# Mutating a minibinder against an ArsR family regulator

The binder covered a largely hydrophobic surface, bordered by charged side chains, on an ArsR family transcriptional regulator from Bacteroidota. This surface was formed mainly by helices near the two ends of the target chain, and the 66-residue minibinder met it with its first and third helices. All structures and binding changes described here were computed, and none was checked by experiment.

Target sequence: MELLEVIKSLSNETRLNILKWLKDPYAHFPKEELSEEALELGVCVSDIAKKAGMSVPTVSDYLKTMAVANILIATRRGQWTYYKRNEQLLQELAMHIKNVL

Starting binder: QKRRRRRDDDDEDEELILLLAYAAIAESGDAEAYRKFEKALEDNGSYIYALNVAVEILEEIEKKKQ

Modelled complex:
Amino acid sequence: MELLEVIKSLSNETRLNILKWLKDPYAHFPKEELSEEALELGVCVSDIAKKAGMSVPTVSDYLKTMAVANILIATRRGQWTYYKRNEQLLQELAMHIKNVL
Amino acid sequence: QKRRRRRDDDDEDEELILLLAYAAIAESGDAEAYRKFEKALEDNGSYIYALNVAVEILEEIEKKKQ
Repeated sequence: MELLEVIKSLSNETRLNILKWLKDPYAHFPKEELSEEALELGVCVSDIAKKAGMSVPTVSDYLKTMAVANILIATRRGQWTYYKRNEQLLQELAMHIKNVL
Repeated sequence: QKRRRRRDDDDEDEELILLLAYAAIAESGDAEAYRKFEKALEDNGSYIYALNVAVEILEEIEKKKQ
């Protein structure tokens, strides 16, 4: 388990906020901006950047960092890239904490 | 006694990552590293500061494995 990479990916306030928003996209993003695929694939880069109030290139780099750490799952569909939380990894991390502490 | 404030859901993710840092440092077996992380949390309430200290600690631990 690559705990250091996970911790590093979330040592940034904006990246942590992105993780929180992706926990329930319908609570954090306008419904008219969410695609039919939002439950399955997550939220596209441009919508995440809009919510963050940041440039698309900057947010894209943040999302890639989080995906390399396996905290987010990226899905490319056509010209769009969607990101969602890797819920299985997050459950495994919670179990790991319980077993160690 | 105390009830949660509405922002507790956001704090749950922060707590998870802080506990993950604790677990990673605890697994190293380095008691001094563990105490250093605890002090960083006590001295500063900033989540980002504490995580950066944890990253520094874990990177040093990784170097020692080389």

Each variant was built on the baseline, the best design up to that point, and compared with it. Mutations always refer to the binder.

## 1. L20I

Binder L20 sat among target L3, V6, I7, L93 and I97. With isoleucine there, the variant ranked lower. I20 no longer reached target L3 or V6, and binder I48 lost target S11. Branching closer to the backbone probably suited this hydrophobic pocket less well.

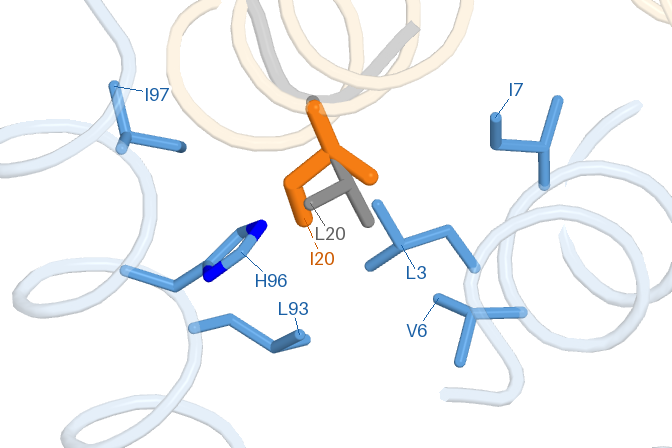
L20I near target L3, V6, I7, L93 and I97, with the old side chain gray, the new one orange and target residues blue. In every panel, a dashed line is a polar contact in that particular model; the text goes by what most predictions agree on, which may be fewer bonds.

## 2. E15R

Binder E15, in helix 1, had no persistent target contact. Reversing its charge left predicted affinity essentially unchanged. Arginine found no partner either, and the baseline stayed.

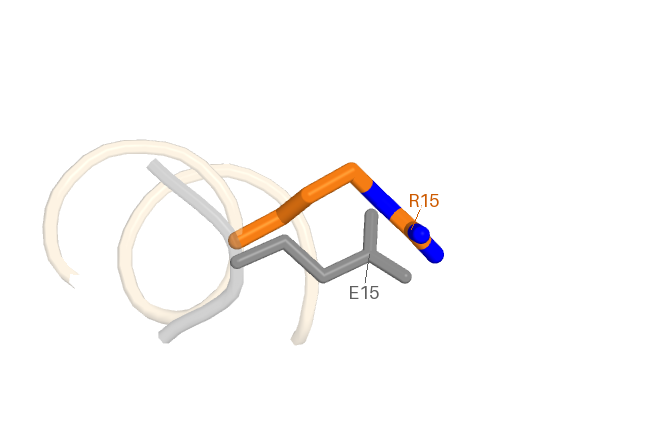
E15R, with no target residue close enough to show.

## 3. L20W

Tryptophan replaced binder L20 in the pocket lined by target L3, V6, I7, L93 and I97. Predicted affinity decreased sharply. The binder could not be placed reliably, suggesting that the indole ring was too large for the pocket.

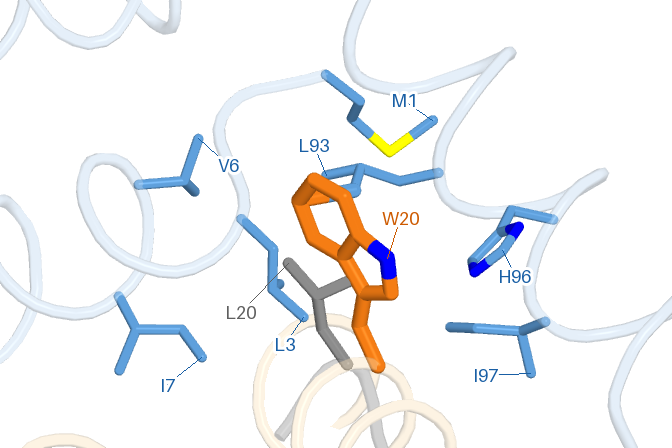
L20W beside target L3, V6, I7, L93 and I97.

## 4. I48P

Binder I48, in helix 3, lay against target S11, N12 and E13. The proline variant ranked far lower. Its binding mode was uncertain; proline lacks a backbone NH and may have distorted the helix.

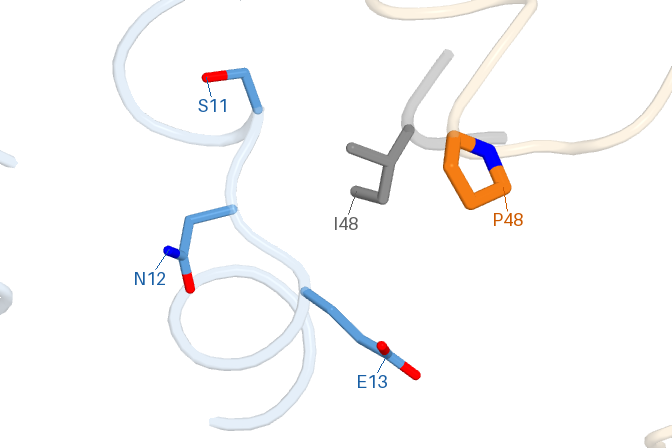
I48P beside target S11, N12 and E13.

## 5. I17L

Binder I17 touched target L10. Changing it to leucine decreased predicted affinity. L17 kept that contact and binder I48 gained one with target L16, so the contacts did not explain the loss.

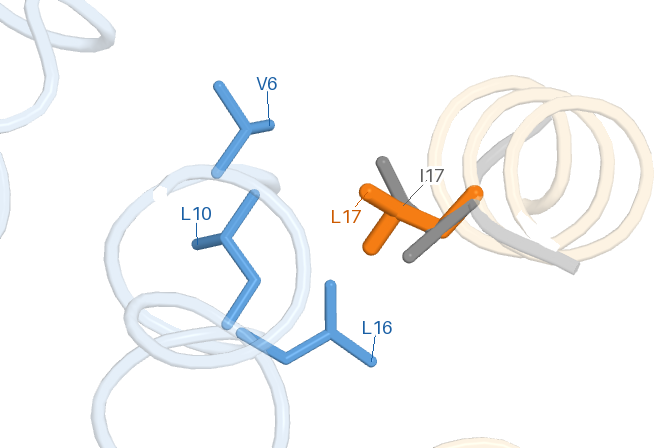
I17L near target V6, L10 and L16.

## 6. D10Y, A24F and E62V

Binder D10 rested against target K20 and A24 against target L3, while E62 grazed target L4. The triple variant ranked lower. No dependable complex emerged. Phenylalanine may have crowded target L3, but the effects of the mutations could not be separated.

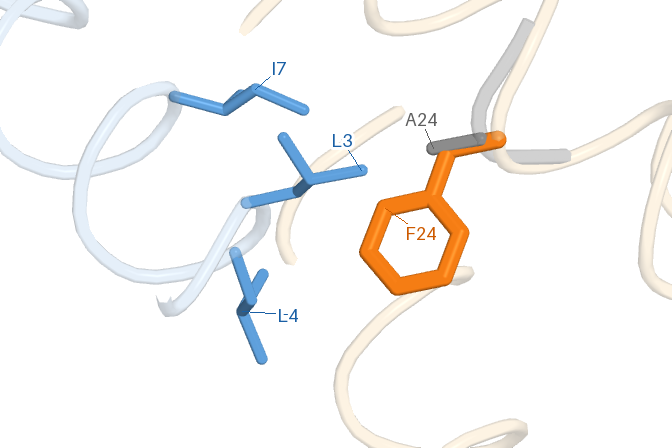
A24F near target L3, L4 and I7.

## 7. I48F

Phenylalanine replaced binder I48 over target S11, N12 and E13. Predicted affinity increased, and this variant became the baseline. F48 kept those contacts and reached target L16, while binder L51 gained target I7. The larger, flat ring probably covered more of this surface.

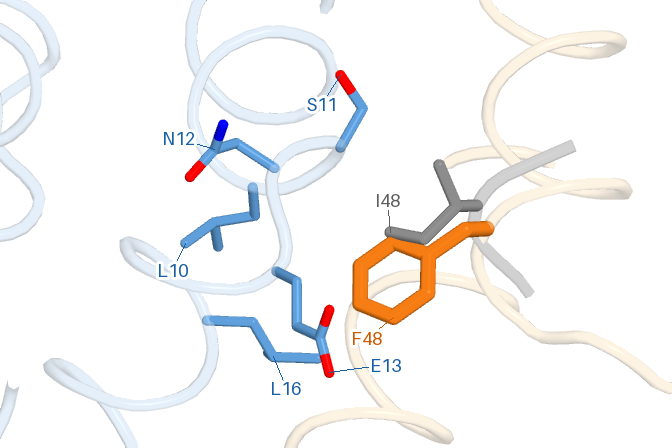
I48F beside target S11, N12, E13 and L16.

## 8. A24L

Binder A24 contacted target L3. The leucine variant ranked about level, and the baseline was retained. L24 added target I7, but binder L20 lost target L3 and V6, so the gain and losses may have cancelled.

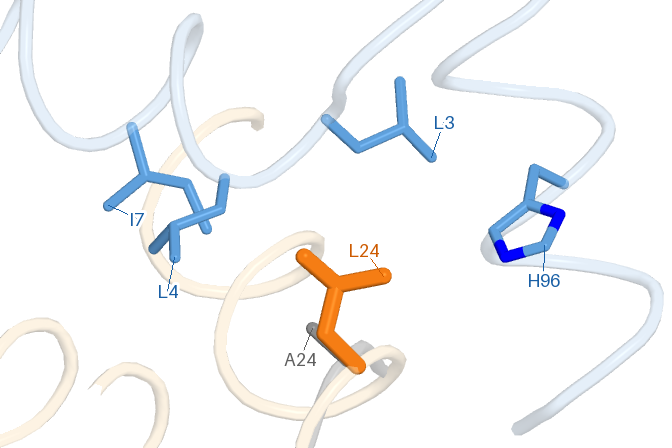
A24L near target L3, L4 and I7.

## 9. Q1S, D13I and L51I

Binder Q1 had no steady partner, D13 formed salt bridges with target K23 and R85, and L51 touched target I7 and S11. Together the mutations ranked higher, and all were carried forward.

S1 stayed free, and I51 kept the partners of L51. I13 exchanged the salt bridges for nonpolar contact with target L19 and K20, and a backbone hydrogen bond between binder D9 and target K23 disappeared. This variant alone could not show which mutation helped.

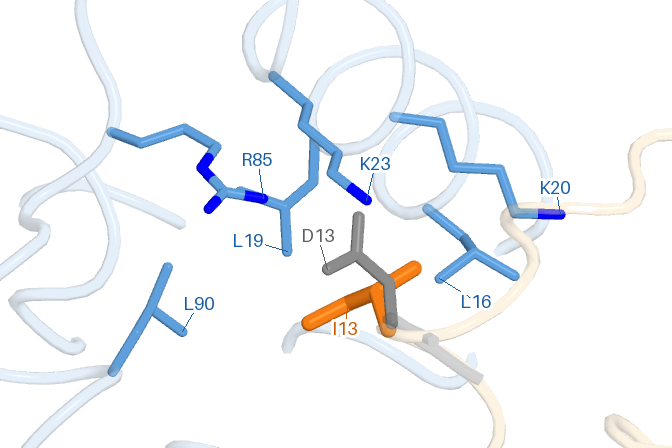
D13I near target L19, K20, K23 and R85.

## 10. K2L, I17V and V55I

Binder K2 lay clear of the target, I17 touched target L10, and V55 touched target K8. Predicted affinity hardly moved, and the mutations were not kept. L2 remained free, V17 and I55 each added target I7, and binder Y22 gained target L101. These extra contacts brought no evident net benefit.

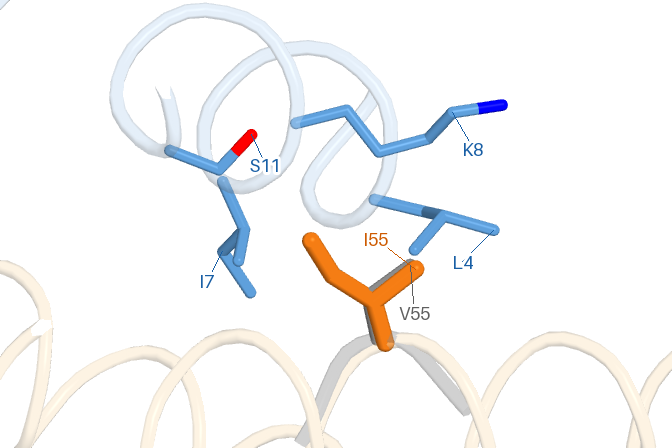
V55I near target L4, I7, K8 and S11.

## 11. K2L, I13D and A26K

Binder K2 had no partner, I13 lay against target L19 and K20, and A26 only brushed target V100 and L101. The variant ranked alongside the baseline, which stayed.

L2 was again free. D13 touched target L19 and restored the salt bridges to target K23 and R85. K26 contacted target V100 and hydrogen-bonded to its backbone, and binder Y22 reached target L101. The cost of shedding water may have offset the new polar interactions.

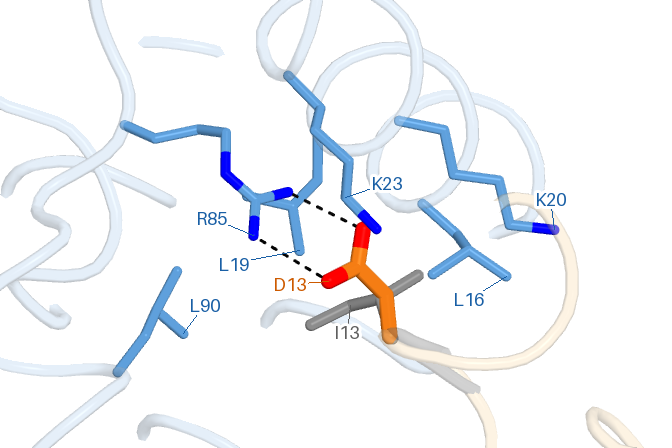
I13D near target L19, K20, K23 and R85.

## 12. A31K

Binder A31, in helix 2, made no lasting target contact. Lysine produced no appreciable change in rank and was not adopted. It too stayed off the interface.

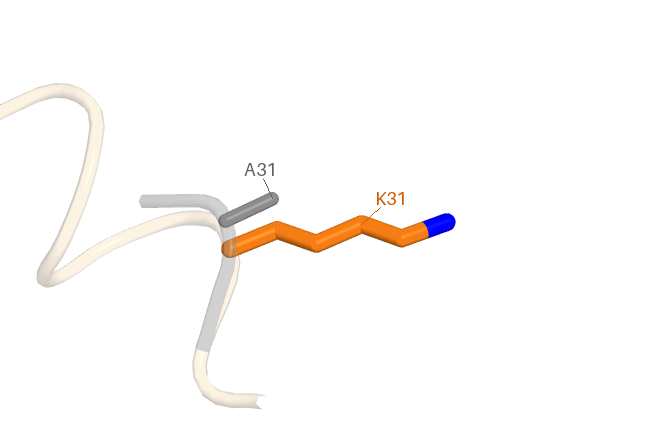
A31K, with no target residue within drawing range.

## 13. L58Q

Binder L58, in helix 3, leaned on target L4. Glutamine caused a large decrease in predicted affinity. The complex could no longer be modelled with confidence, probably because a polar amide was a poor partner for the target leucine.

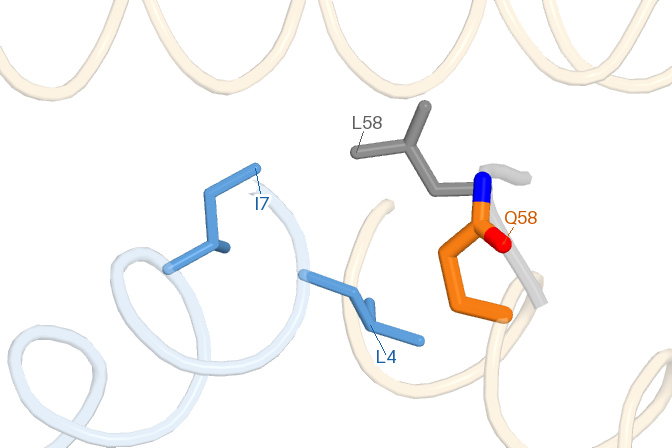
L58Q beside target L4 and I7.

## 14. I13D

Binder I13, which contacted target L19 and K20, was now reverted alone. The ranking held steady, and I13 was kept. D13 touched target L19 and paired with target K23 and R85, so salt bridges and nonpolar contact appeared interchangeable here. By inference, the gain in variant 9 owed more to L51I or Q1S, with L51I the likelier because it lay at the interface.

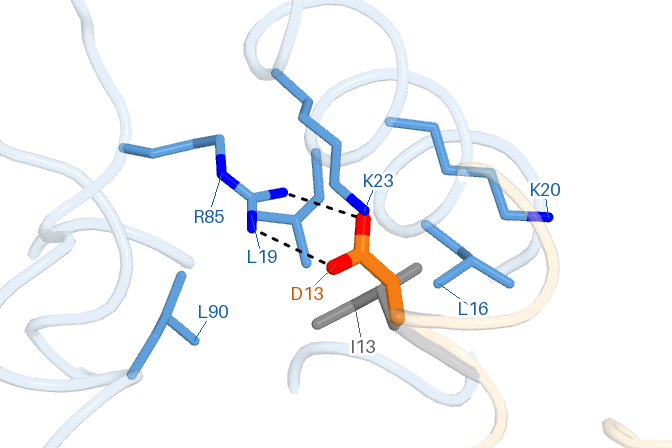
The single mutation I13D beside target L19, K20, K23 and R85.

## 15. I13R

Arginine took the place of binder I13 next to target L19 and K20. This variant ranked far below the baseline. It had no reliable docked arrangement. Since isoleucine and aspartate both fitted, repulsion from target K20, K23 and R85 was a plausible cause, as was arginine's length.

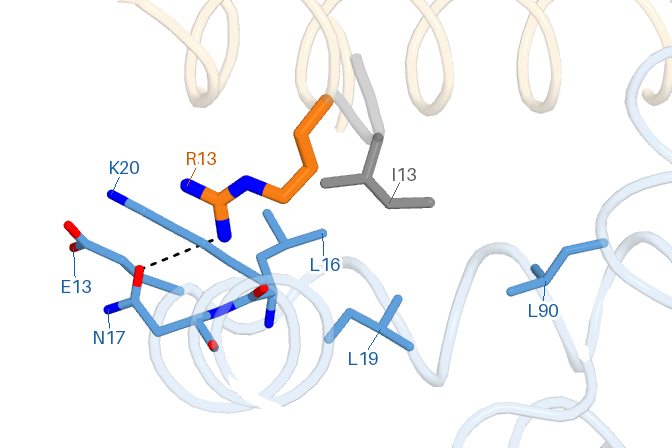
I13R near target L16, L19 and K20.

## 16. E14A, E27K and F48Y

Binder E14 touched target L16 and formed a salt bridge with target K20. E27 hydrogen-bonded to target H96 and touched target V100, while F48 covered target S11, E13 and L16. Predicted affinity decreased steeply for the combination. The binder's position became uncertain. Losing either glutamate or adding a hydroxyl to the ring could have contributed, but none was tested alone.

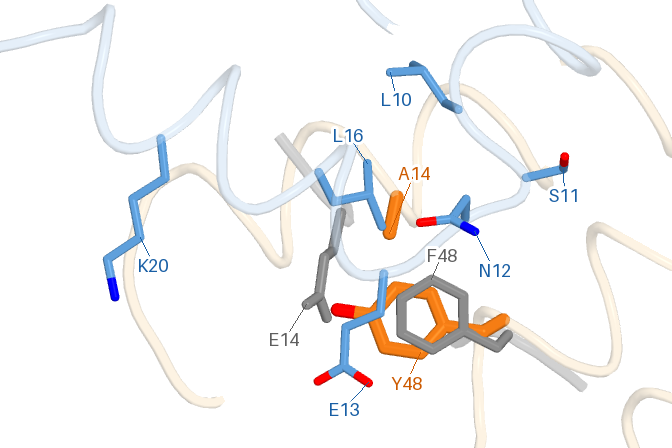
F48Y and E14A near target S11, E13, L16 and K20.

## 17. V55M

Binder V55 lay against target K8. With methionine, the design ranked much lower. No trustworthy complex was obtained. Given that isoleucine was tolerated in variant 10, the site may have needed a compact, β-branched side chain.

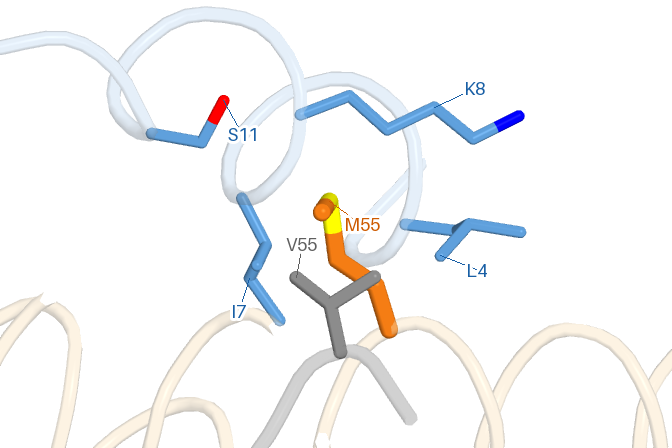
V55M near target L4, I7, K8 and S11.

## 18. D10T

In the baseline, the binder's loop residue D10 had no stable target contact. Threonine left the rank much as it was and was not retained. It likewise made no steady contact, suggesting that the charge mattered little.

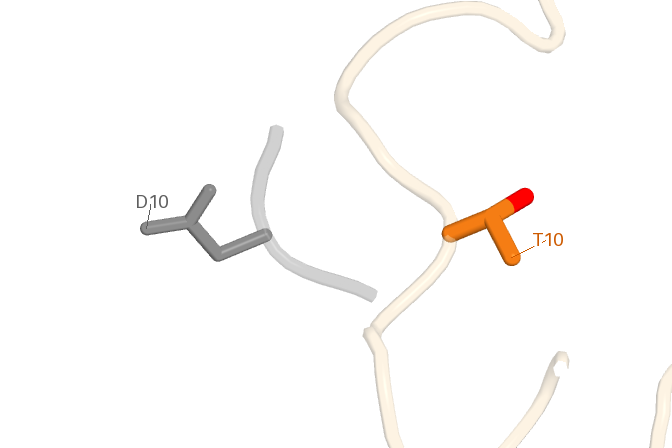
D10T, with the old binder overlaid on the new pose and no target residue near enough to show.

## 19. A24L

Binder A24, still touching target L3, was changed to leucine on the updated baseline. Predicted affinity was again similar, and alanine stayed. L24 contacted only target L3, while a backbone hydrogen bond appeared between binder D10 and target K20. The added bulk seemed tolerable but unproductive.

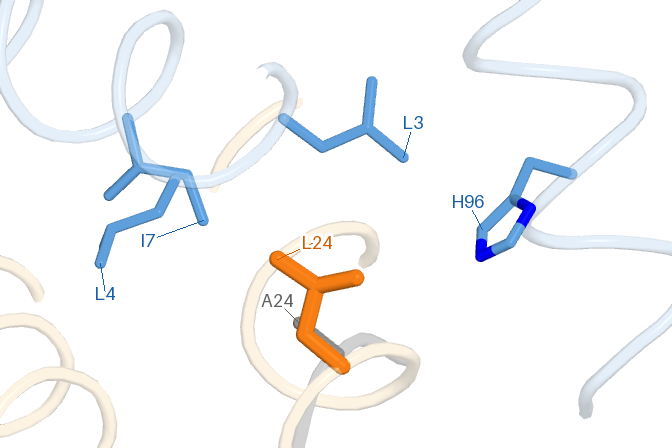
A24L on the updated baseline, near target L3, L4 and I7.

## The final design and what the target favored

Variant 9 was the best overall, carrying Q1S, D13I, I48F and L51I. It ranked far higher than the starting design, and its interface was predicted with confidence.

Final binder: SKRRRRRDDDDEIEELILLLAYAAIAESGDAEAYRKFEKALEDNGSYFYAINVAVEILEEIEKKKQ

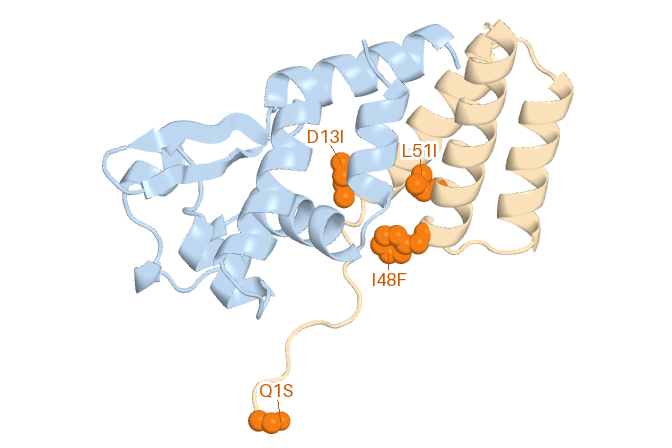
The final complex, with the target pale blue, the binder pale orange and side chains that differ from the start as orange spheres.

In helix 1, the predictions favored leucine at binder position 20, among target L3, V6, I7, L93 and I97, and isoleucine over leucine at 17, against target L10. Binder L16, L19 and A23, never varied, extended the hydrophobic contact around target I97.

In helix 3, they favored phenylalanine at 48, over target S11, E13 and L16, and a nonpolar leucine at 58, against target L4. Position 55 accepted valine or, in combination, isoleucine, and isoleucine at 51 was a probable but unisolated benefit.

At the rim, binder E12, E14 and E59 paired with target K23, K20 and K8, respectively, and binder E27 with target H96, although their individual value was untested. Position 13 accepted isoleucine or aspartate, and position 24 alanine or leucine. The predictions most strongly disfavored tryptophan at 20, proline at 48, methionine at 55, glutamine at 58 and arginine at 13, beside the target's basic patch.